The target is an acyl-CoA thioesterase from Marinifilaceae.

Target sequence: MEFNHKKKIQIRFGDIDLMGHVNNGIQLSYLDLARMDYFEQVFGQVIKWSDSALIVAHLEIDYLSSITLKDKIEVHTKIYKIGNKSVGLFQNIVDVVTGEIKTKTSQVMVAYDQKLGGSMPVPETLKIRIREFEREVLIK

Starting minibinder sequence: DFRFRIRIHLHRDRRITVTIEDADGNKYRAEFRPSAGDSRRDFRRALSKNFDGRFADVIDVFYDFLFLRFLR

This is the structural model for those sequences.
Amino acid sequence: MEFNHKKKIQIRFGDIDLMGHVNNGIQLSYLDLARMDYFEQVFGQVIKWSDSALIVAHLEIDYLSSITLKDKIEVHTKIYKIGNKSVGLFQNIVDVVTGEIKTKTSQVMVAYDQKLGGSMPVPETLKIRIREFEREVLIK
Amino acid sequence: DFRFRIRIHLHRDRRITVTIEDADGNKYRAEFRPSAGDSRRDFRRALSKNFDGRFADVIDVFYDFLFLRFLR
């Protein structure tokens, strides 16, 4: 799988637990930061919640190996699938020196209309931006 | 192989299912429906009895990650 978006993560001393590893919850914060950066790059600006909102409805995380303070890591992010009301997203935390995937994730994000309180079709403007950035995306 | 694996699903009826599997094959599952006014402490309490203490920090971030504050 090839990724077009890679975000370098600065590991801080406060991220490390007593076992010498990056806290598993803090790893989710790295994913969140990278996903926000991905959306800014792909969609061009912060999306208003009432207009075009994506919420995480499904998350799978495999913690494969521990991350230490001396590791150099990136988060790799890709939307790989566009459905009618949802998008599929991969995010991996990767050791940049070895290429090892330390943490592997997949997510389903649902387009949500906050005023009506329900799911909605993914706006066409977002689909166009995704296809421009991710030319191999699966469309269903 | 994995050290541990987490699966989280937000159902259409607002139930949240969380499954954790460790490297030894032990599986832990919790299910709950957040309501208006639930705090981070309420979320942690609902999940903690099914998970050992080593996942407490992940449970905290799941609250923020899952947009529970967007559902209030």
């Amino acid at each position: 799988m090839e990724f077009n978006h890679k975000k370098k993560i600065q590991i801080r001393f406060g991220d490390i637990d007593l076992m010498g590893h990056v806290n598993n919850g803090i790893q989710l914060s790295y994913l969140d930061l990278a996903r926000m950066d991905y959306f800014e790059q792909v969609f061009g600006q912060v999306i208003k919640w009432s207009d075009s909102a994506l919420i995480v409805a499904h998350l799978e995380i495999d913690y494969l190996s521990s991350i230490t303070l001396k590791d150099k890591i990136e988060v790799h992010t890709k939307i790989y699938k566009i459905g009618n009301k949802s998008v599929g997203l991969f995010q991996n935390i990767v050791d940049v020196v070895t290429g090892e995937i330390k943490t592997k994730t997949s997510q389903v994000m649902v387009a949500y209309d906050q005023k009506l309180g329900g799911s909605m079709p993914v706006p066409e403007t977002l689909k166009i931006r995704i296809r421009e950035f991710e030319r191999e995306v699966l469309i269903k | 192989d994995f050290r541990f694996r987490i699966r989280i699903h937000l159902h259409r009826d607002r139930r949240i299912t969380v499954t954790i599997e460790d490297a030894d094959g032990n599986k832990y599952r919790a299910e709950f429906r957040p309501s208006a006014g639930d705090s981070r402490r309420d979320f942690r309490r609902a999940l903690s009895k099914n998970f050992d203490g080593r996942f407490a920090d992940v449970i905290d971030v799941f609250y923020d990650f899952l947009f529970l504050r967007f559902l209030r």

Every structure and outcome here comes from computer prediction rather than laboratory measurement.

## Positions 5 and 61

Q: What happens when the starting binder takes R5→I in its first strand and V61→Q in its second helix?

A: The variant is expected to be a much weaker binder. Isoleucine still touches target D62 but cannot keep arginine's salt bridge to it. Glutamine meets target G25 and L28 as valine does, bringing a polar group to a nonpolar patch. Binder R3 also loses its hydrogen bonds to target Y63 and S66. Either replacement could be responsible, and the starting design remains the current lead.

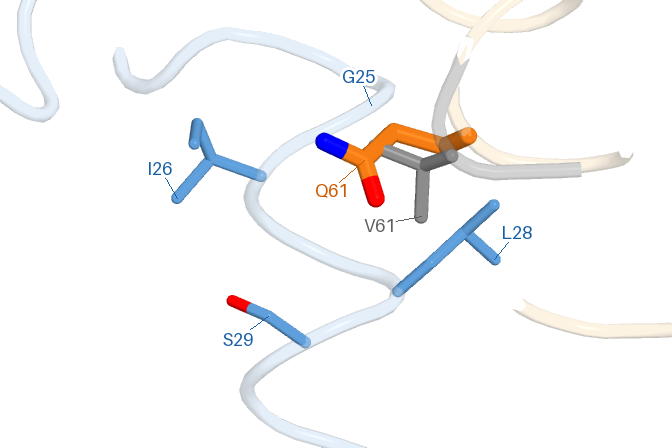
V61→Q is shown with the old side chain gray, the new one orange, and target G25, I26, L28 and S29 blue. The close-ups each come from a single predicted structure, whose polar contacts are dashed; some don't hold up in repeat predictions, and the text doesn't count them.

## Positions 6 and 61

Q: What about I6→V in the strand together with V61→Y in the helix?

A: A much stronger binder is expected, and both replacements enter the current lead. Valine keeps the backbone hydrogen bond to target I61 but gives up isoleucine's contact with target Y63. Tyrosine retains target G25 and L28 and also reaches I26, while binder R3 gains a hydrogen bond to target N24. Wider coverage by the ring is a plausible reason, though neither replacement is tested alone.

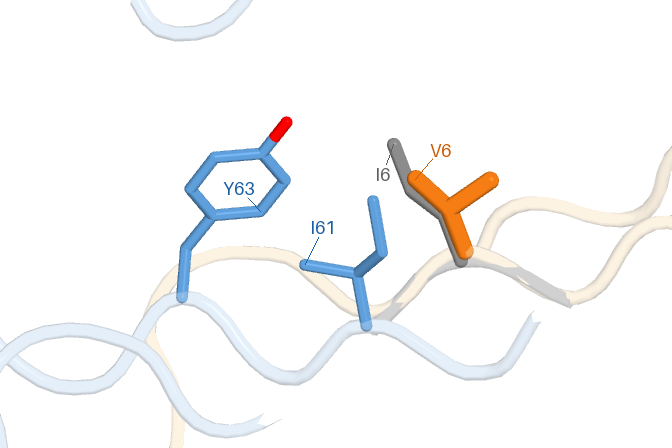
I6→V is shown beside target I61 and Y63.

## Leucine at 4

Q: How does the binder respond to F4→L in its first strand?

A: It is expected to bind about as well as the current lead, which keeps F4. Both residues lie against target Y63 and form a backbone hydrogen bond with it. In this setting, a branched hydrophobic side chain apparently can stand in for the ring.

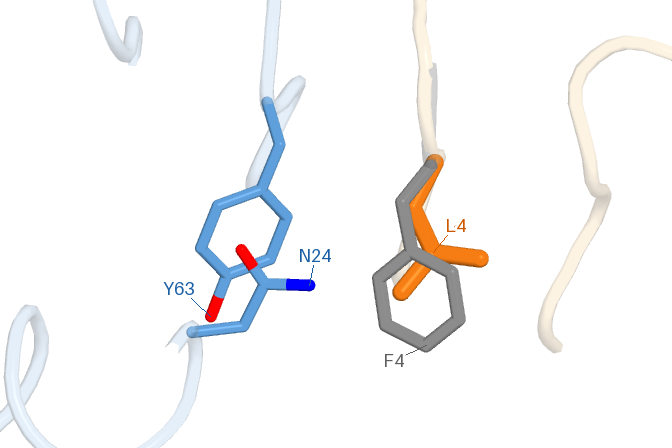
F4→L appears with target N24 and Y63.

## Lysine at 71

Q: What does L71→K do in the loop at the binder's tail?

A: It is expected to make a weaker binder. Leucine rests against target Y112, whereas lysine finds no lasting partner. Its charged tip probably favors water over that aromatic surface.

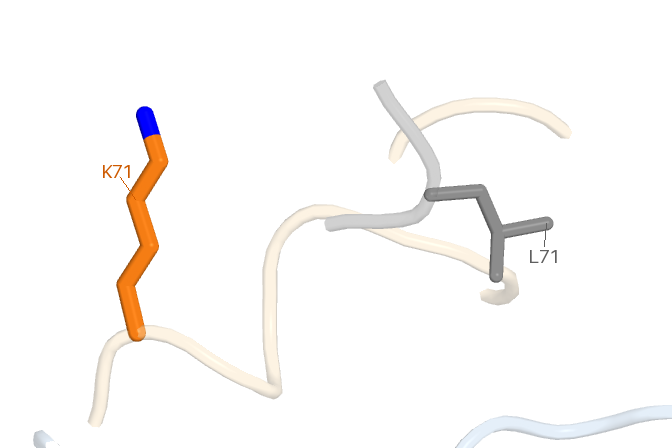
L71→K is shown with the old binder overlaid on the new pose and no target residue near enough to draw.

## Positions 65 and 70

Q: Suppose the binder takes F65→V in the helix and F70→A in the tail?

A: Expect a much weaker binder. F65 lies among target L28, L31, D32, R35, V56, L59 and Q107, while valine only grazes V56. F70 covers target A53, I55, Y112 and Q114, and alanine holds none of them. Both small side chains seem to leave space unfilled, although this variant cannot divide the loss between them.

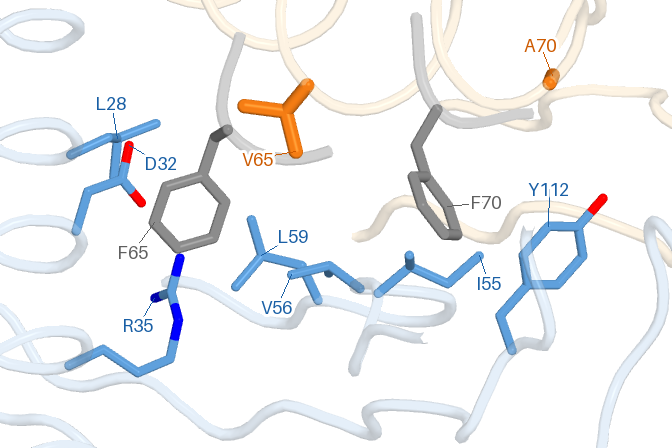
F65→V and F70→A are shown among target L28, D32, R35, I55, V56, L59 and Y112.

## Positions 4 and 71

Q: How does the binder fare with F4→W and L71→M together?

A: This variant is expected to be a much weaker binder. Tryptophan preserves the contacts with target Y63, but methionine loses leucine's hold on target Y112. In the helix, binder Y61 parts from target I26, and binder F65 from target L28. The bulkier ring may disturb the fit, the tail may loosen, or both.

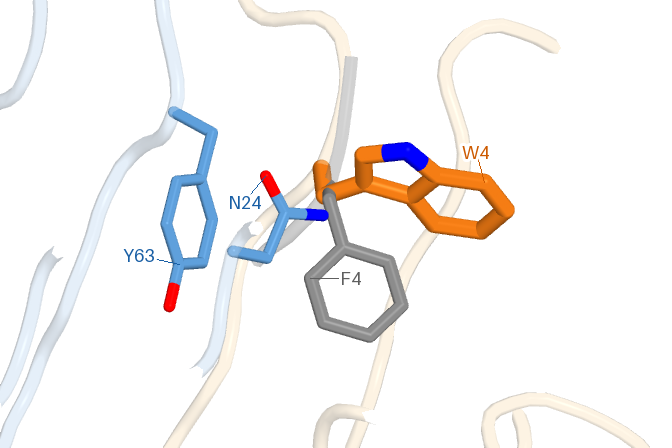
F4→W is drawn beside target N24 and Y63.

## Methionine at 65

Q: What follows from F65→M alone in the binder's helix?

A: A much weaker binder is expected. Phenylalanine spans a target helix and the neighboring strands, whereas methionine merely brushes target D32. Binder V58 and Y61 also lose contact with target G25 and I26, respectively. Hydrophobic character alone appears insufficient here, and the ring's broad, rigid shape probably matters.

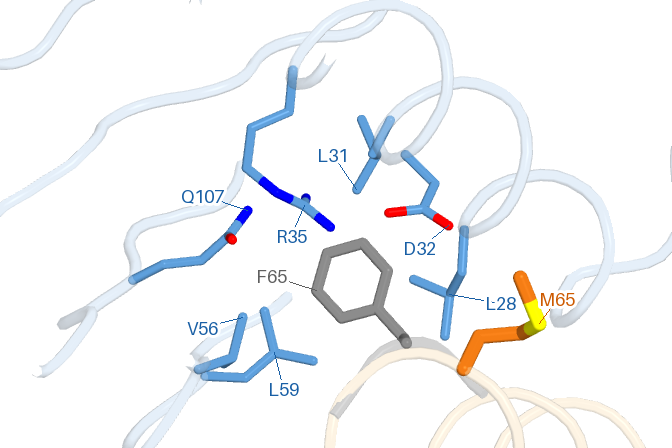
F65→M is shown with target L28, L31, D32, R35, V56, L59 and Q107.

## Phenylalanine at 71

Q: And if the binder's tail takes L71→F?

A: The result is expected to be a weaker binder. The new ring meets target Q114 in place of Y112, and neighboring binder F70 loses target I55. A salt bridge appears between binder R69 and target D32, but it apparently does not offset the rearranged tail.

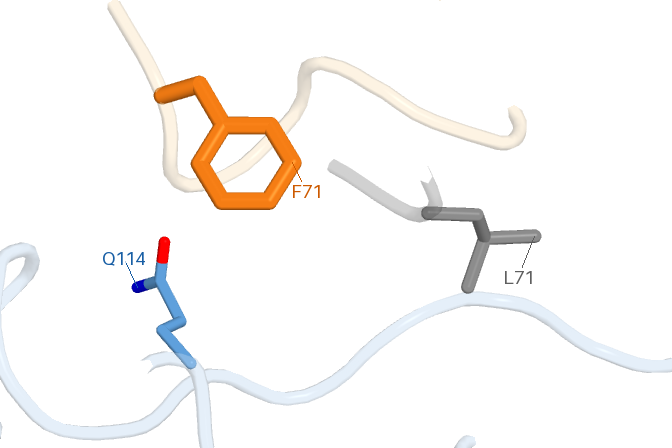
L71→F appears near target Q114, with the old binder superimposed on the new pose.

## Histidine at 4

Q: What is the effect of F4→H in the binder's strand?

A: The variant is expected to be a much weaker binder. Histidine keeps both the backbone bond and the contact with target Y63, so the local contacts do not explain the drop. Farther away, binder F65 loses target L28 and L31, which suggests that the more polar ring may affect the helix indirectly.

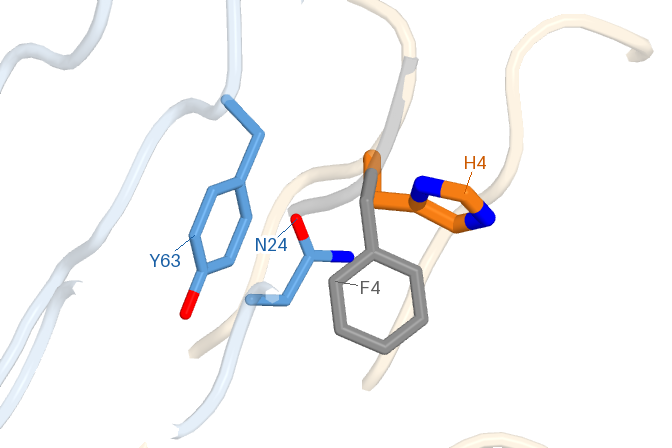
F4→H is shown next to target N24 and Y63.

## Tyrosine at 67

Q: What comes of F67→Y, which adds a hydroxyl just past the binder's helix?

A: It is expected to give a weaker binder. Tyrosine sits more fully against target I55 than phenylalanine does, and binder R69 gains a salt bridge to target D32. However, binder L66 no longer nestles against target V56. A gain at one residue may come at its neighbor's expense.

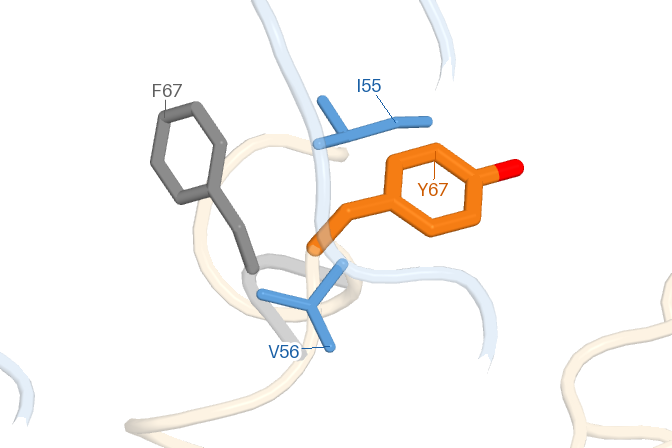
F67→Y is drawn with target I55 and V56.

## Positions 70 and 71

Q: How do F70→Y and L71→F act together in the binder's tail?

A: The pair is expected to yield a weaker binder. Of F70's target partners, A53, I55, Y112 and Q114, tyrosine keeps only I55. Position 71 loses target Y112 and settles nowhere else. Since L71→F is unfavorable alone, the tyrosine's own effect is uncertain.

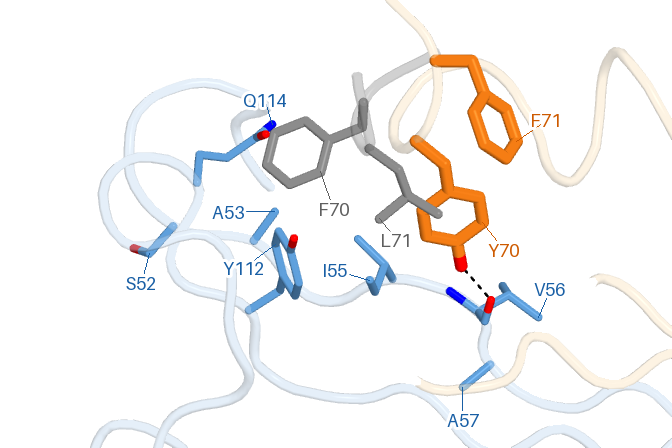
F70→Y and L71→F appear with target residues including A53, I55, Y112 and Q114.

## Asparagine at 3

Q: What happens with R3→N, near the start of the binder's strand?

A: The expectation is a much weaker binder. R3 hydrogen-bonds to target N24, pairs with the backbone of target Y63, and stretches along target Y63 through S66. Asparagine only skims Y63 and L64. Binder R7 also loses its bonds to target I61 and D62, so the long arginine may help seat the rest of the strand.

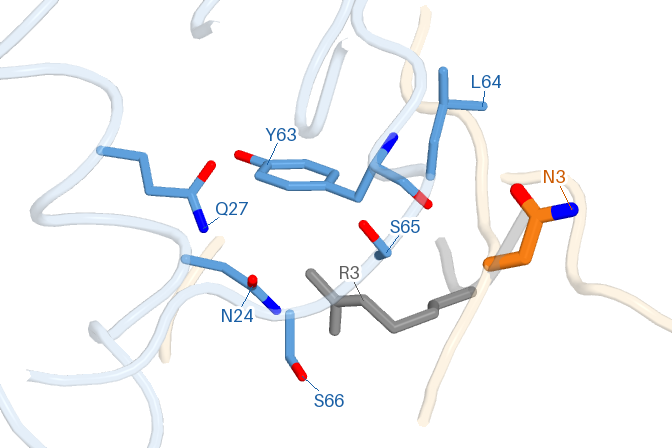
R3→N is shown with target N24, Q27, Y63, L64, S65 and S66.

## Phenylalanine at 57

Q: What does D57→F, exchanging an acid for a ring, do in the binder's helix?

A: This variant is expected to be a stronger binder and becomes the current lead. Aspartate makes only glancing contact with target N23 and G25, while phenylalanine settles against target N24 and Y63, probably covering that surface better. Binder F62 gains target L59 and I61, and binder R72 gains a backbone hydrogen bond to target Y112. These gains seem to outweigh contacts lost by binder I8 and V58.

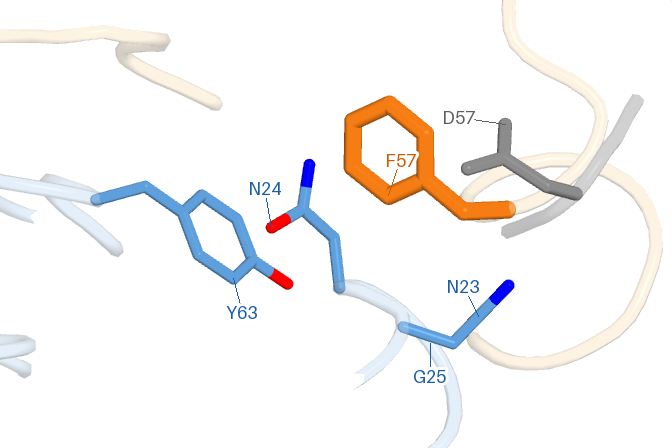
D57→F is drawn beside target N23, N24, G25 and Y63.

## Tyrosine at 7

Q: With F57 carried forward, how does the binder respond to R7→Y in its strand?

A: It is expected to become a much weaker binder. Arginine forms salt bridges with target E60 and D62 and a hydrogen bond to the backbone of target I61. Tyrosine simply leans on E60. This acidic stretch appears to call for a positive charge, which tyrosine cannot supply.

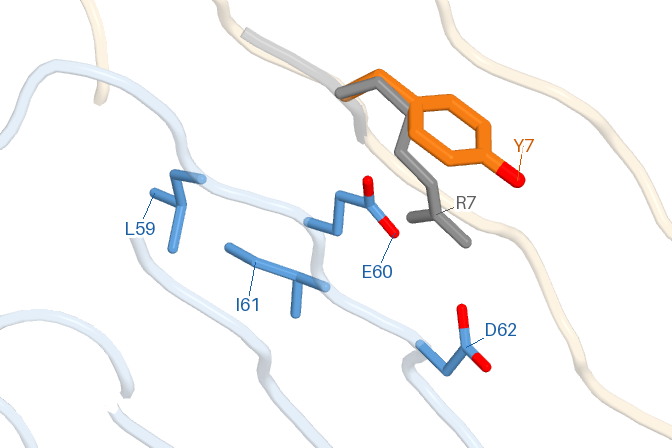
R7→Y appears alongside target L59, E60, I61 and D62.

## Histidine at 72

Q: What about R72→H at the binder's C terminus?

A: A much weaker binder is expected here. R72 lies against target Q114 and G117 and makes a backbone hydrogen bond to target Y112, while histidine has no stable contact. Binder F65 and L66 also lose backbone hydrogen bonds to target R35 and V56, respectively. Arginine may therefore help pin down the whole tail.

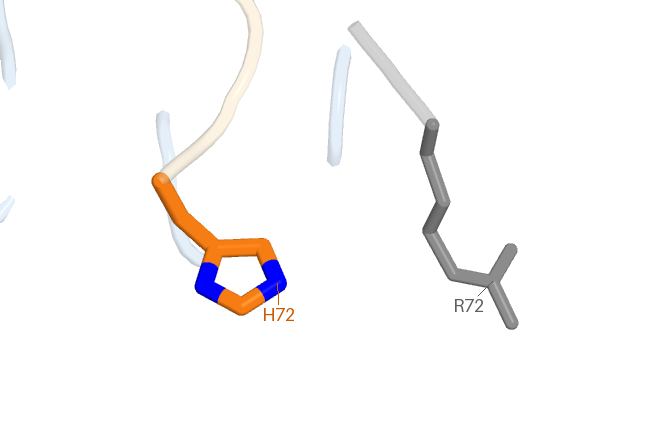
R72→H is shown with the old binder placed over the new pose and no target residue within drawing range.

## Leucine at 70

Q: Where does F70→L in the tail leave the binder?

A: It is expected to be a much weaker binder than the current lead. Leucine keeps target I55 but misses target A53 and Q114, which the ring reaches. Binder Y61 also comes away from target G25 and I26. The site seems to need phenylalanine's reach as well as its hydrophobicity.

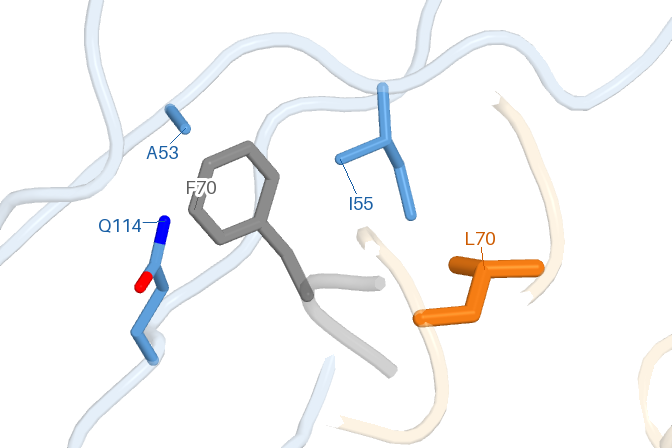
F70→L is drawn with target A53, I55 and Q114.

## Leucine at 4 alongside F57

Q: What does F4→L do now that the binder carries F57?

A: This time, the variant is expected to be a much weaker binder. Leucine again keeps the contacts with target Y63, so they offer no explanation. Elsewhere, binder H9 loses its hydrogen bond to target A57, and binder F65 loses its bond to target R35 and its contact with Q107. Binder positions 4 and 57 both touch target Y63, so their fits may be coupled. A replacement that is neutral in one design can be costly in another.

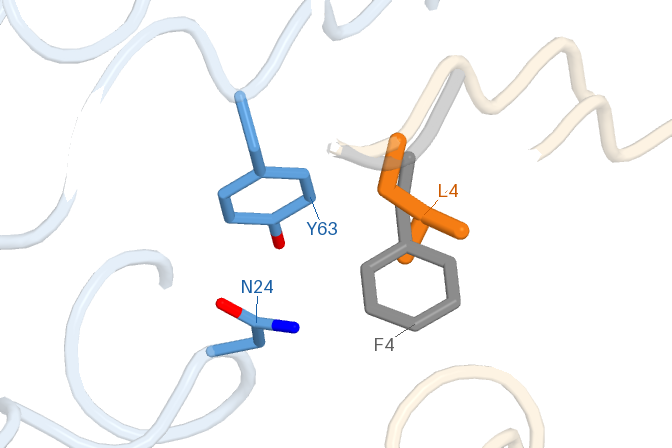
F4→L is shown beside target N24 and Y63.

## Methionine at 65 alongside F57

Q: And how does F65→M fare in the binder carrying F57?

A: Once more, a much weaker binder is expected. Methionine touches only target V56, giving up the ring's contacts with target L28, L31, D32, R35, L59 and Q107, along with the backbone bond to R35. The same outcome in two backgrounds supports the inference that this site prefers the ring.

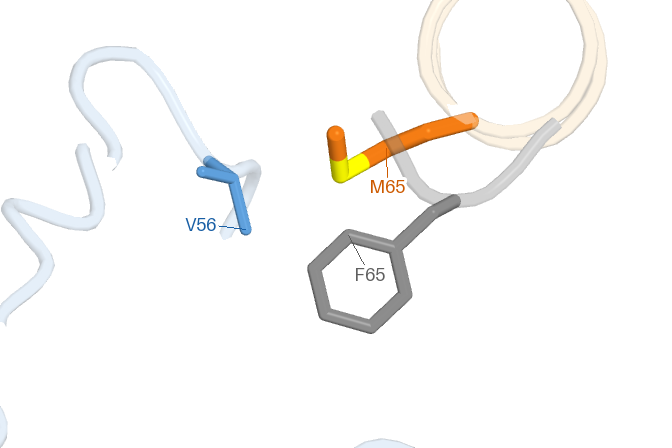
F65→M appears by target V56, with the old binder overlaid on the new pose.

## Asparagine at 4

Q: What results from F4→N in the binder's strand?

A: The variant is expected to be a much weaker binder. Asparagine retains the contacts with target Y63, but the binder shifts on the target. Binder R3 loses its hydrogen bond to target N24, and binder Y61 leaves target G25. Taken together, the variants at position 4 suggest that phenylalanine helps set the binder's placement.

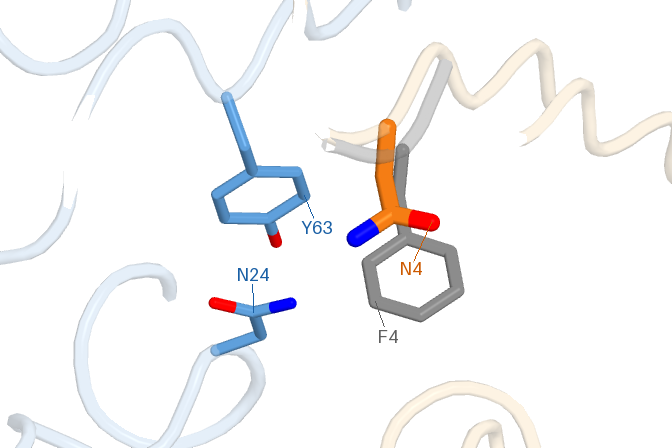
F4→N is drawn near target N24 and Y63.

## What the target wants

The best design overall carries I6→V, D57→F and V61→Y. It is expected to be a much stronger binder than the starting design, and its interface is predicted with confidence.

Final sequence: DFRFRVRIHLHRDRRITVTIEDADGNKYRAEFRPSAGDSRRDFRRALSKNFDGRFAFVIDYFYDFLFLRFLR

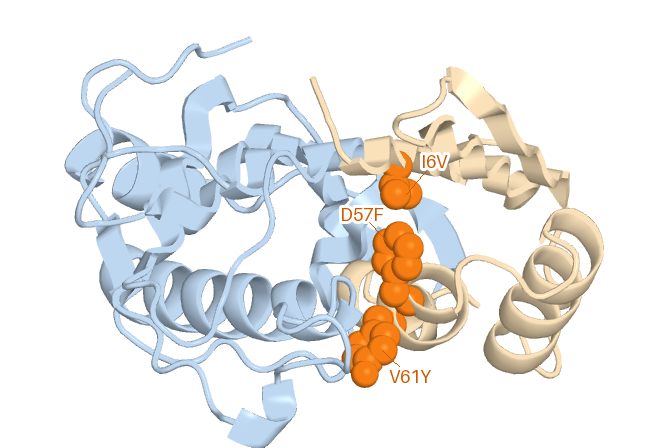
The whole final complex is shown with the target pale blue, the binder pale orange, and side chains that differ from the start as orange spheres.

The predictions favor a binder strand, positions 3 to 10, that pairs backbone to backbone with target A57 through Y63. On that strand they favor a long arginine at 3, phenylalanine at 4, and arginine at 7 facing the acidic target E60 and D62. Binder R5 also bridges to target D62, although its contribution is not isolated.

In the binder's helix, they favor aromatic side chains: F57 against target N24 and Y63, and F65 between the target's helix and strands. Binder Y61, over target G25 and I26, is supported only jointly with V6. In the tail, they favor keeping binder F67, F70 and L71 around target I55, with R72 reaching target Y112 and Q114.

The predictions disfavor methionine at binder position 65, leucine at 70, polar histidine or asparagine at 4, and the tested replacements of the arginines at 3, 7 and 72. Lysine or phenylalanine at 71 and tyrosine at 67 carry smaller penalties. Leucine at 4 is tolerated alongside D57, but the predictions favor avoiding it once F57 is present.